# A nanobody against a YceI-like protein from Mangrovimonas

The site on this lipid/polyisoprenoid-binding YceI-like domain-containing protein, from an unclassified Mangrovimonas, mixes aromatic and aliphatic side chains on strands with charged and polar groups nearby. A binder has to cover the nonpolar surface without leaving polar groups buried and unpaired. The binder here was a 124-residue nanobody (VHH). All structures and binding changes came from computational prediction, and none was measured.

Target sequence: MLLTVSSTTGTYKINVKIHPDSQLTIVGNTNINKFNCGFDSKTLEEPIPVEFRRKGDNIYFKKAKLKLNTYLFDCGKKLINKDFQDLIKAETYPDIYLILKEVIPSTTDKNLVNAKVDFKIAGKTKEYTVPVTYDGKDDLSISGKLQLNIRDFDLENPKKLMGLIKVDDVITINFNLHIDTI

Starting nanobody: QVQLVESVGGLVQPGDSLRLSCAASGPSKILFAMAWFRQVPGKEREFVSHIWVDGYTKYADSVEGRFTISRDSAKRTVYLQMNTLAPEDTAAYYCAATSSLARRLTDPGAYDSWGQGTLVTVSS

In silico complex, binder last:
Amino acid sequence: MLLTVSSTTGTYKINVKIHPDSQLTIVGNTNINKFNCGFDSKTLEEPIPVEFRRKGDNIYFKKAKLKLNTYLFDCGKKLINKDFQDLIKAETYPDIYLILKEVIPSTTDKNLVNAKVDFKIAGKTKEYTVPVTYDGKDDLSISGKLQLNIRDFDLENPKKLMGLIKVDDVITINFNLHIDTI
Amino acid sequence: QVQLVESVGGLVQPGDSLRLSCAASGPSKILFAMAWFRQVPGKEREFVSHIWVDGYTKYADSVEGRFTISRDSAKRTVYLQMNTLAPEDTAAYYCAATSSLARRLTDPGAYDSWGQGTLVTVSS
């Protein structure tokens, strides 16, 4: 009566929902100040289909894609919002995509995993290994920080005030995501 | 929140078989893995076997070929069939489960829910 179902050719499929209290921010610097652009996580209403398989301790994803509409980032000021949208070419490429490829748990820190994620920004795709810390309690909560250079996507900050304001090409992405499986 | 209740263990003779079960109750979240660990007094909790949500299994070397883990997803229950028992299998057996996707499943720290344990004694 005990049945073991093994799908060696298949993947496991779930739907995940990103909780609206999740936070995703992009932090940038100029020679005179910092700015923060937060994504409006309340707009992530639709469940995300996720397909994955496990091999050993590693998780491989066949489908795990998050779409972030670039117009839903708020940098605190209307002019800064426009600068951000112009930088990432939002009119031509209105969405940023994050595509999770693989998760590898740390051998030394049991709450740390390394996530291989494809970032598609302004029509260019680059893979990053993102260190992710997670709390394995009742709710799946993950957090992390990633620095990336916009030049990886062939993007360049414009000079402001005839070069008196210089925007750093390196940005920091901070996230704290609360995820429910459905 | 997820609660795990193991079946009653027992006292058996060498060479005997015993089957343990463990049922999960509480929130209906997905349990991505269920597992069995065991502990002999004075020693650390030892991995025995785990089963992934898709049915993939792993066993400690000391039990491979003798023990079989299985699960019934509809009943949220994991089983451990223990064959050819020997005195060195005497231990408290603990059921464990995790709702976390990316954990090192041979590590007890990967599991967020634990049963109270059930004693299996193999006479010497």

Residues are numbered sequentially along each chain, without an antibody numbering scheme. Each step made one substitution in the nanobody and was compared with the reference, the best design up to that point.

## CDR1 and CDR2

Step 1 was Asp54→Gly in CDR2, where the aspartate had no consistent contact with the target. Due to this substitution, the predicted interaction was severely undermined. The variant could not be placed with confidence, and direct contacts did not explain the loss. Glycine's added backbone freedom may have loosened the loop.

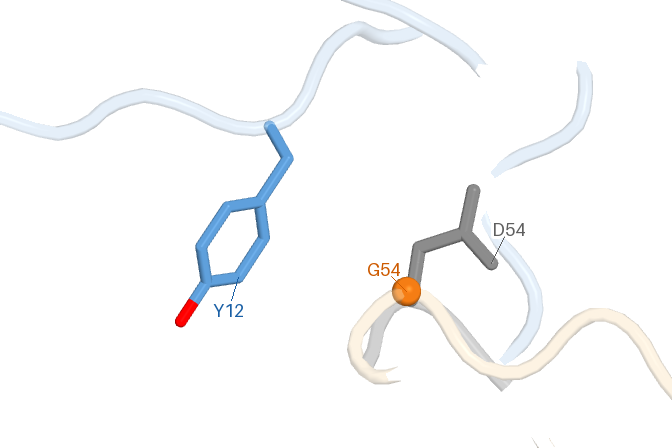
Asp54→Gly laid onto the reference pose near target Tyr12, with the old side chain in gray, the new residue in orange and the target in blue. Throughout, dashed lines are the polar contacts of just the one model drawn; the discussion ignores those that don't recur across predictions.

Step 2, Phe32→Leu, replaced a CDR1 ring that rested against target Ile14 and Phe52. If tested, this variant would be expected to fall far behind the reference. No reliable binding arrangement emerged. Leucine is still hydrophobic, so the loss suggested a need for the ring's size or flat face.

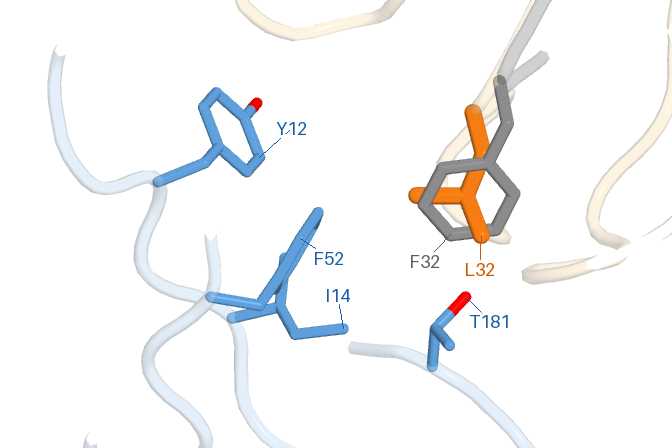
Phe32→Leu with target Tyr12, Ile14, Phe52 and Thr181.

Step 3 was Val53→Phe in CDR2, where the valine lay against target Tyr12. The predicted effect on binding was a probable impairment. The docking became uncertain, perhaps because a ring was too bulky for the space that valine filled.

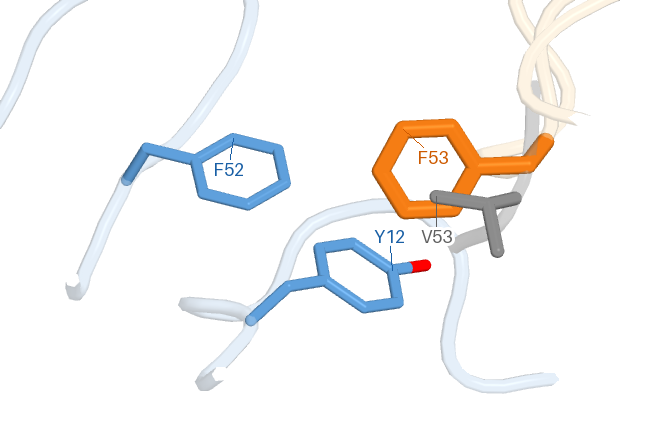
Val53→Phe with target Tyr12 and Phe52.

Step 4, Val53→Gln, put an amide in place of the same valine beside target Tyr12. The variant looked like a much worse binder than the reference in the model, which found no convincing placement. Both replacements were longer than valine, and glutamine was polar too, suggesting that a compact nonpolar group suited this spot.

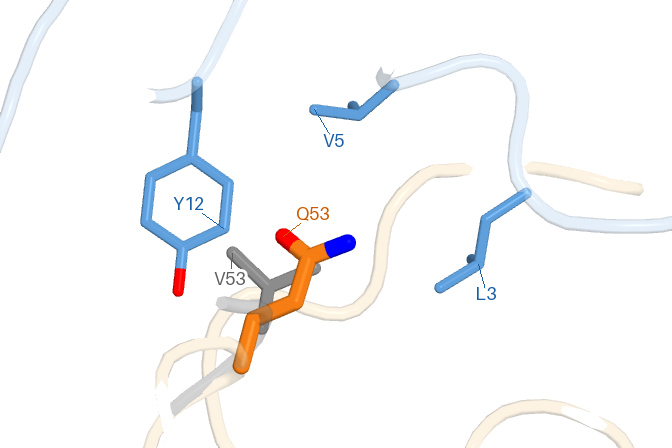
Val53→Gln with target Leu3, Val5 and Tyr12.

Step 5 was Ile30→Phe in CDR1, where the isoleucine only grazed target Tyr12, Ile14 and Thr181. With this substitution, the modelled interaction was greatly weakened, and its geometry was unresolved. Light contact need not mean spare room, and the rigid ring may have crowded the target or its own loop.

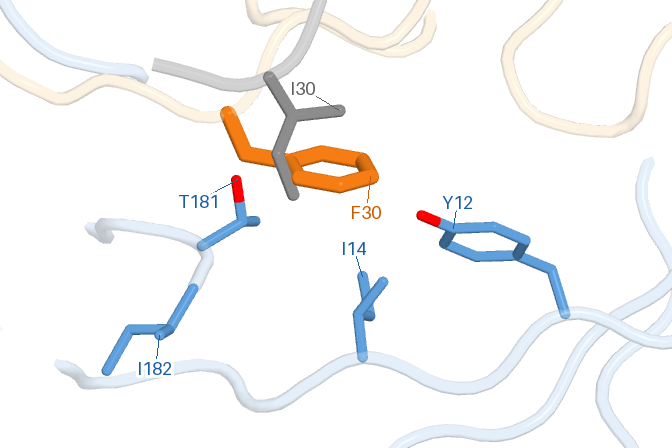
Ile30→Phe with target Tyr12, Ile14, Thr181 and Ile182.

## CDR3 and the CDR1 ring position

Step 6, Leu101→Thr, altered a CDR3 residue that nestled against target Phe52 and Phe61 and hydrogen-bonded through its backbone to target Arg54. In a test, it would be predicted to finish well behind the reference. No dependable complex was obtained. Threonine, shorter and partly polar, probably could not cover the target's rings as leucine had.

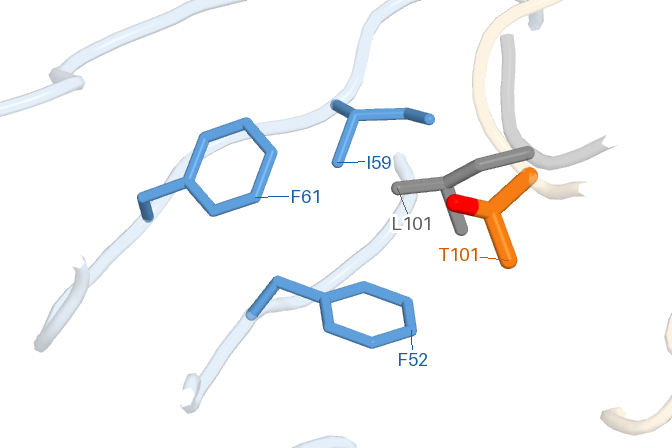
Leu101→Thr with target Phe52, Ile59 and Phe61.

Step 7 was Phe32→Ile, at the CDR1 contact with target Ile14 and Phe52. The computed verdict was a probable impairment, milder than with leucine. The binding mode was again uncertain, leaving that difference unexplained, but neither aliphatic isomer seemed able to stand in for the ring.

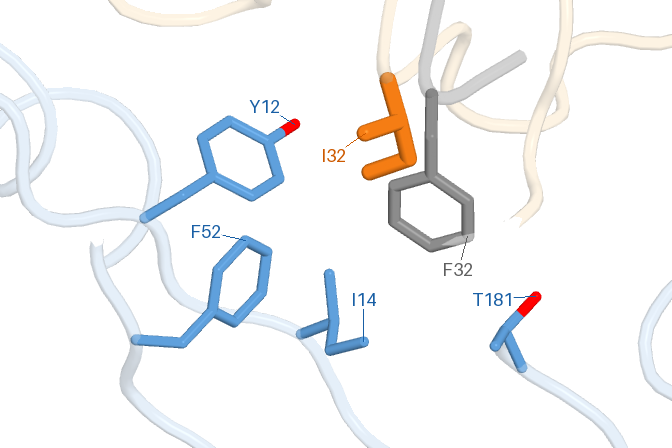
Phe32→Ile with target Tyr12, Ile14, Phe52 and Thr181.

Step 8 was Ser100→Asp in CDR3, where the serine brushed target Tyr134 and Gly136. The variant looked like neither a better nor a worse binder in the prediction, so the reference stayed. Aspartate sat more closely against both residues. In CDR2, Asp54 gained a hydrogen bond to the backbone of target Arg54, and Tyr56 both leaned on target Gly56 and bonded to its backbone. However, nanobody Ala102 lost its packing with target Val103, and these changes may have cancelled out.

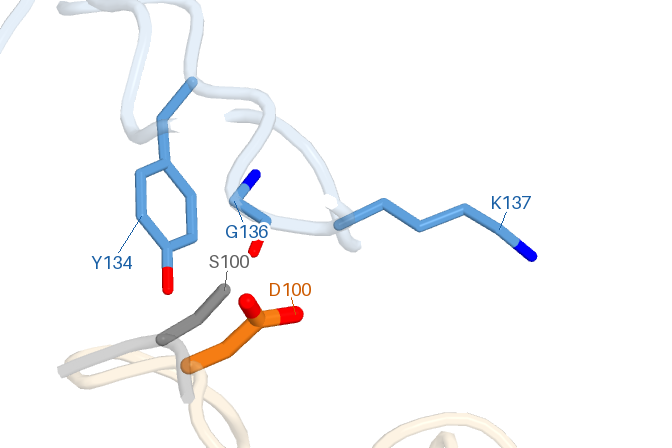
Ser100→Asp with target Tyr134, Gly136 and Lys137.

Step 9, Phe32→Val, put a small branched side chain where the ring met target Ile14 and Phe52. The substitution heavily undermined the predicted interaction, and no trustworthy pose resulted. Valine presumably fell short of the surface that phenylalanine covered.

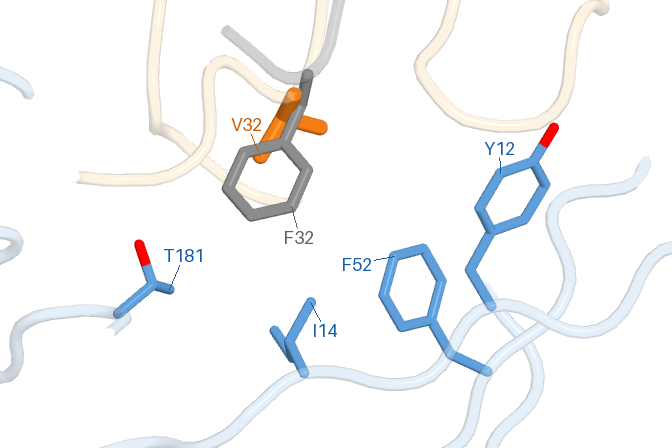
Phe32→Val with target Tyr12, Ile14, Phe52 and Thr181.

Step 10 was Ala102→Phe in CDR3. The alanine touched target Val103, and its backbone hydrogen-bonded to target Tyr134. If tested, the variant would be expected to come out ahead, and it became the reference. The ring kept the backbone bond and packed against target Ile59, Phe61, Val103 and Tyr134, probably filling a hydrophobic pocket that a methyl group had left mostly empty.

The pose also shifted. Nanobody Asp54 gained a hydrogen bond to the backbone of target Arg54, while Tyr56 settled against target Lys55 and bonded to the backbone of target Gly56. Similar bonds had appeared in step 8 without a net gain, which pointed to the pocket as the likelier source of improvement.

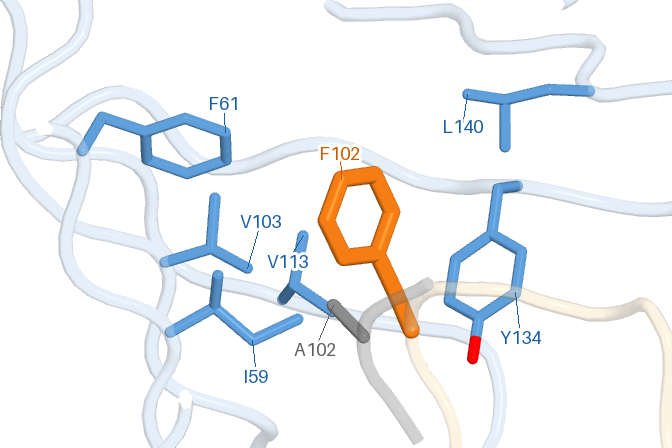
Ala102→Phe with target Ile59, Phe61, Val103, Val113, Tyr134 and Leu140.

Step 11 was Phe32→Ser, made with Phe102 in place. In this reference, the CDR1 ring rested on target Phe52. The prediction was a probable impairment, and a large one, with no well-defined complex. Serine offered neither bulk nor a nonpolar face, and every replacement tried here was consistent with a need for the aromatic ring.

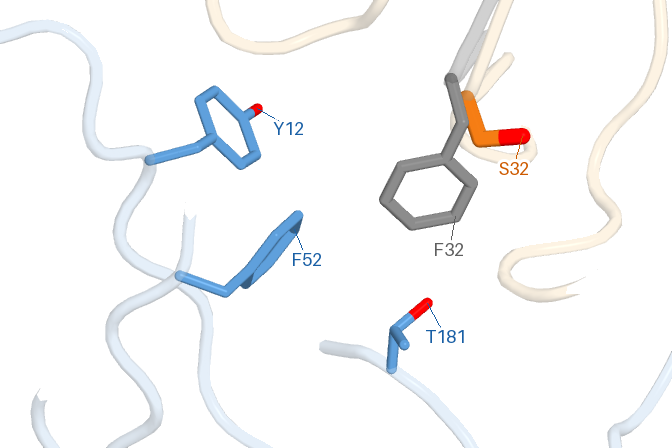
Phe32→Ser with target Tyr12, Phe52 and Thr181.

Step 12, Phe102→Glu, replaced the ring lying among target Ile59, Phe61, Val103 and Tyr134, at the residue whose backbone bonded to that tyrosine. The variant looked like a far worse binder computationally and could not be docked reliably. Glutamate probably gave up the packing and brought a charge into nonpolar surroundings, where shedding water is costly.

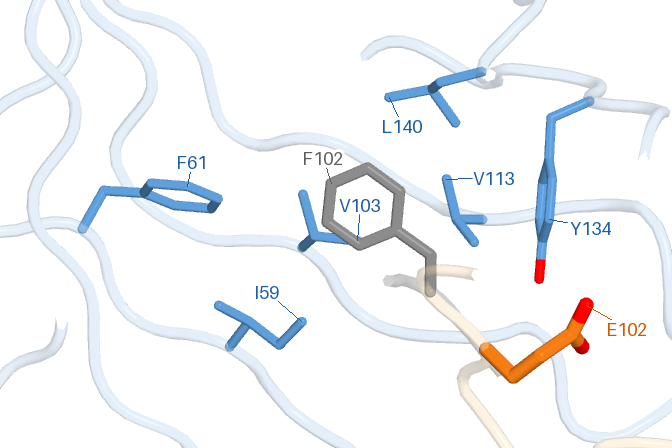
Phe102→Glu laid onto the reference pose, with target Ile59, Phe61, Val103 and Tyr134 among the residues drawn.

## CDR2 along the target's strand and turn

Step 13 was Tyr56→His. The tyrosine lay along target Arg54, Lys55 and Gly56 and hydrogen-bonded to the glycine's backbone. The substitution left the predicted interaction essentially undisturbed, and the reference kept tyrosine. Histidine rested against target Thr8 instead, suggesting that the tyrosine's contacts were modest or replaceable.

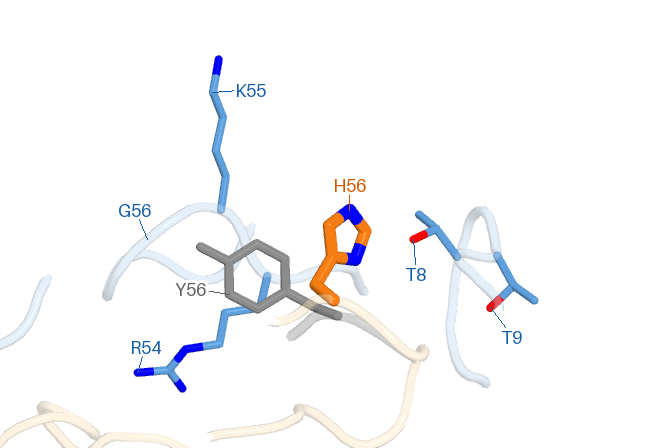
Tyr56→His with target Thr8, Thr9, Arg54, Lys55 and Gly56.

Step 14 was Asp54→Leu. The aspartate now touched target Arg53 and hydrogen-bonded to the backbone of target Arg54. If tested, this variant would be expected to trail the reference badly. Its placement was uncertain. Leucine has no side-chain hydrogen-bonding group, but glycine had also fared poorly before that bond was present, so aspartate may help shape CDR2 as well.

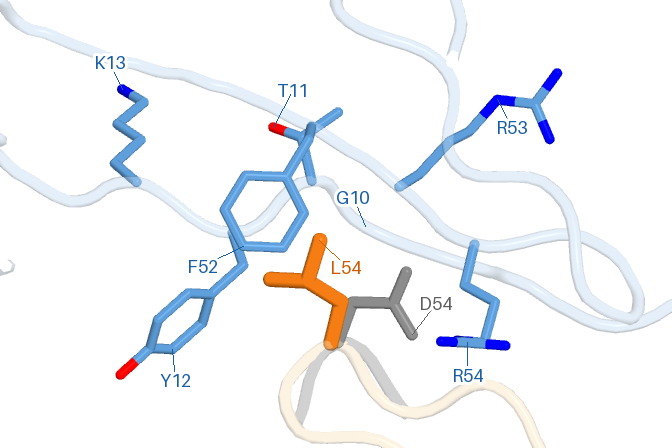
Asp54→Leu laid onto the reference pose, with target Thr11, Tyr12, Arg53 and Arg54 among the residues drawn.

Step 15, Trp52→Phe, trimmed the nanobody ring that pressed against target Phe52, Arg54 and Ile59. The predicted effect was a probable improvement, and a large one, so this variant became the reference. Phenylalanine kept the same partners, and nanobody Asp54 gained contact with target Thr11. The smaller ring may have let CDR2 seat more snugly, though the contacts alone did not explain the size of the gain.

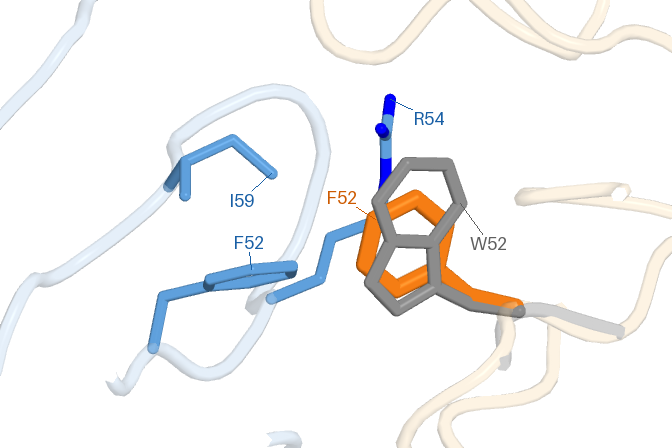
Nanobody Trp52→Phe with target Phe52, Arg54 and Ile59.

## What this target wants

The best design carried Ala102→Phe and Trp52→Phe. It was predicted to bind far better than the starting nanobody, with a confidently modelled interface.

Final nanobody: QVQLVESVGGLVQPGDSLRLSCAASGPSKILFAMAWFRQVPGKEREFVSHIFVDGYTKYADSVEGRFTISRDSAKRTVYLQMNTLAPEDTAAYYCAATSSLFRRLTDPGAYDSWGQGTLVTVSS

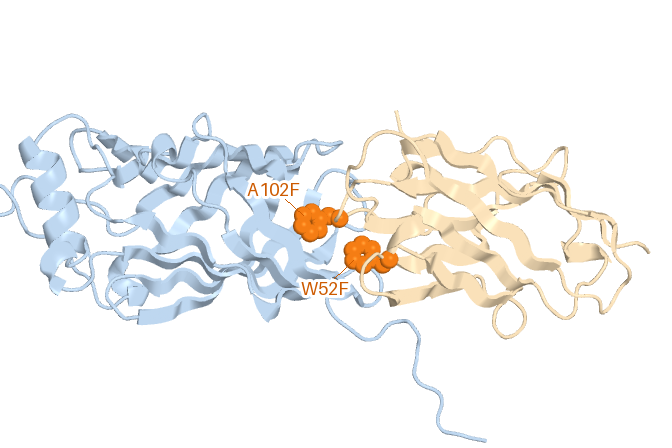
The final complex, with the target in pale blue, the nanobody in pale orange and the side chains that differ from the start as orange spheres.

The predictions favored a closely fitted hydrophobic core. Target Phe52 was met by nanobody Phe32, Phe52 and Leu101, while nanobody Phe102 occupied the pocket of target Ile59, Phe61, Val103 and Tyr134. Against target Tyr12, the compact aliphatic side chains of nanobody Ile30 and Val53 were preferred.

At the polar rim, the predictions favored aspartate at nanobody position 54, while positions 56 and 100 tolerated the alternatives tried. Nanobody Arg103 hydrogen-bonded to the target around Arg54, Lys110, Asn111 and Gly136, Arg104 formed a salt bridge with target Asp57, and Leu105 lay against target Arg54, but these positions were never varied.

The predictions argued against removing the ring at nanobody position 32, enlarging 30 or 53, placing polar or charged groups at 101 or 102, and giving up Asp54. They favored sizing each ring to its space: phenylalanine did better than the smaller alanine at 102 and the larger tryptophan at 52.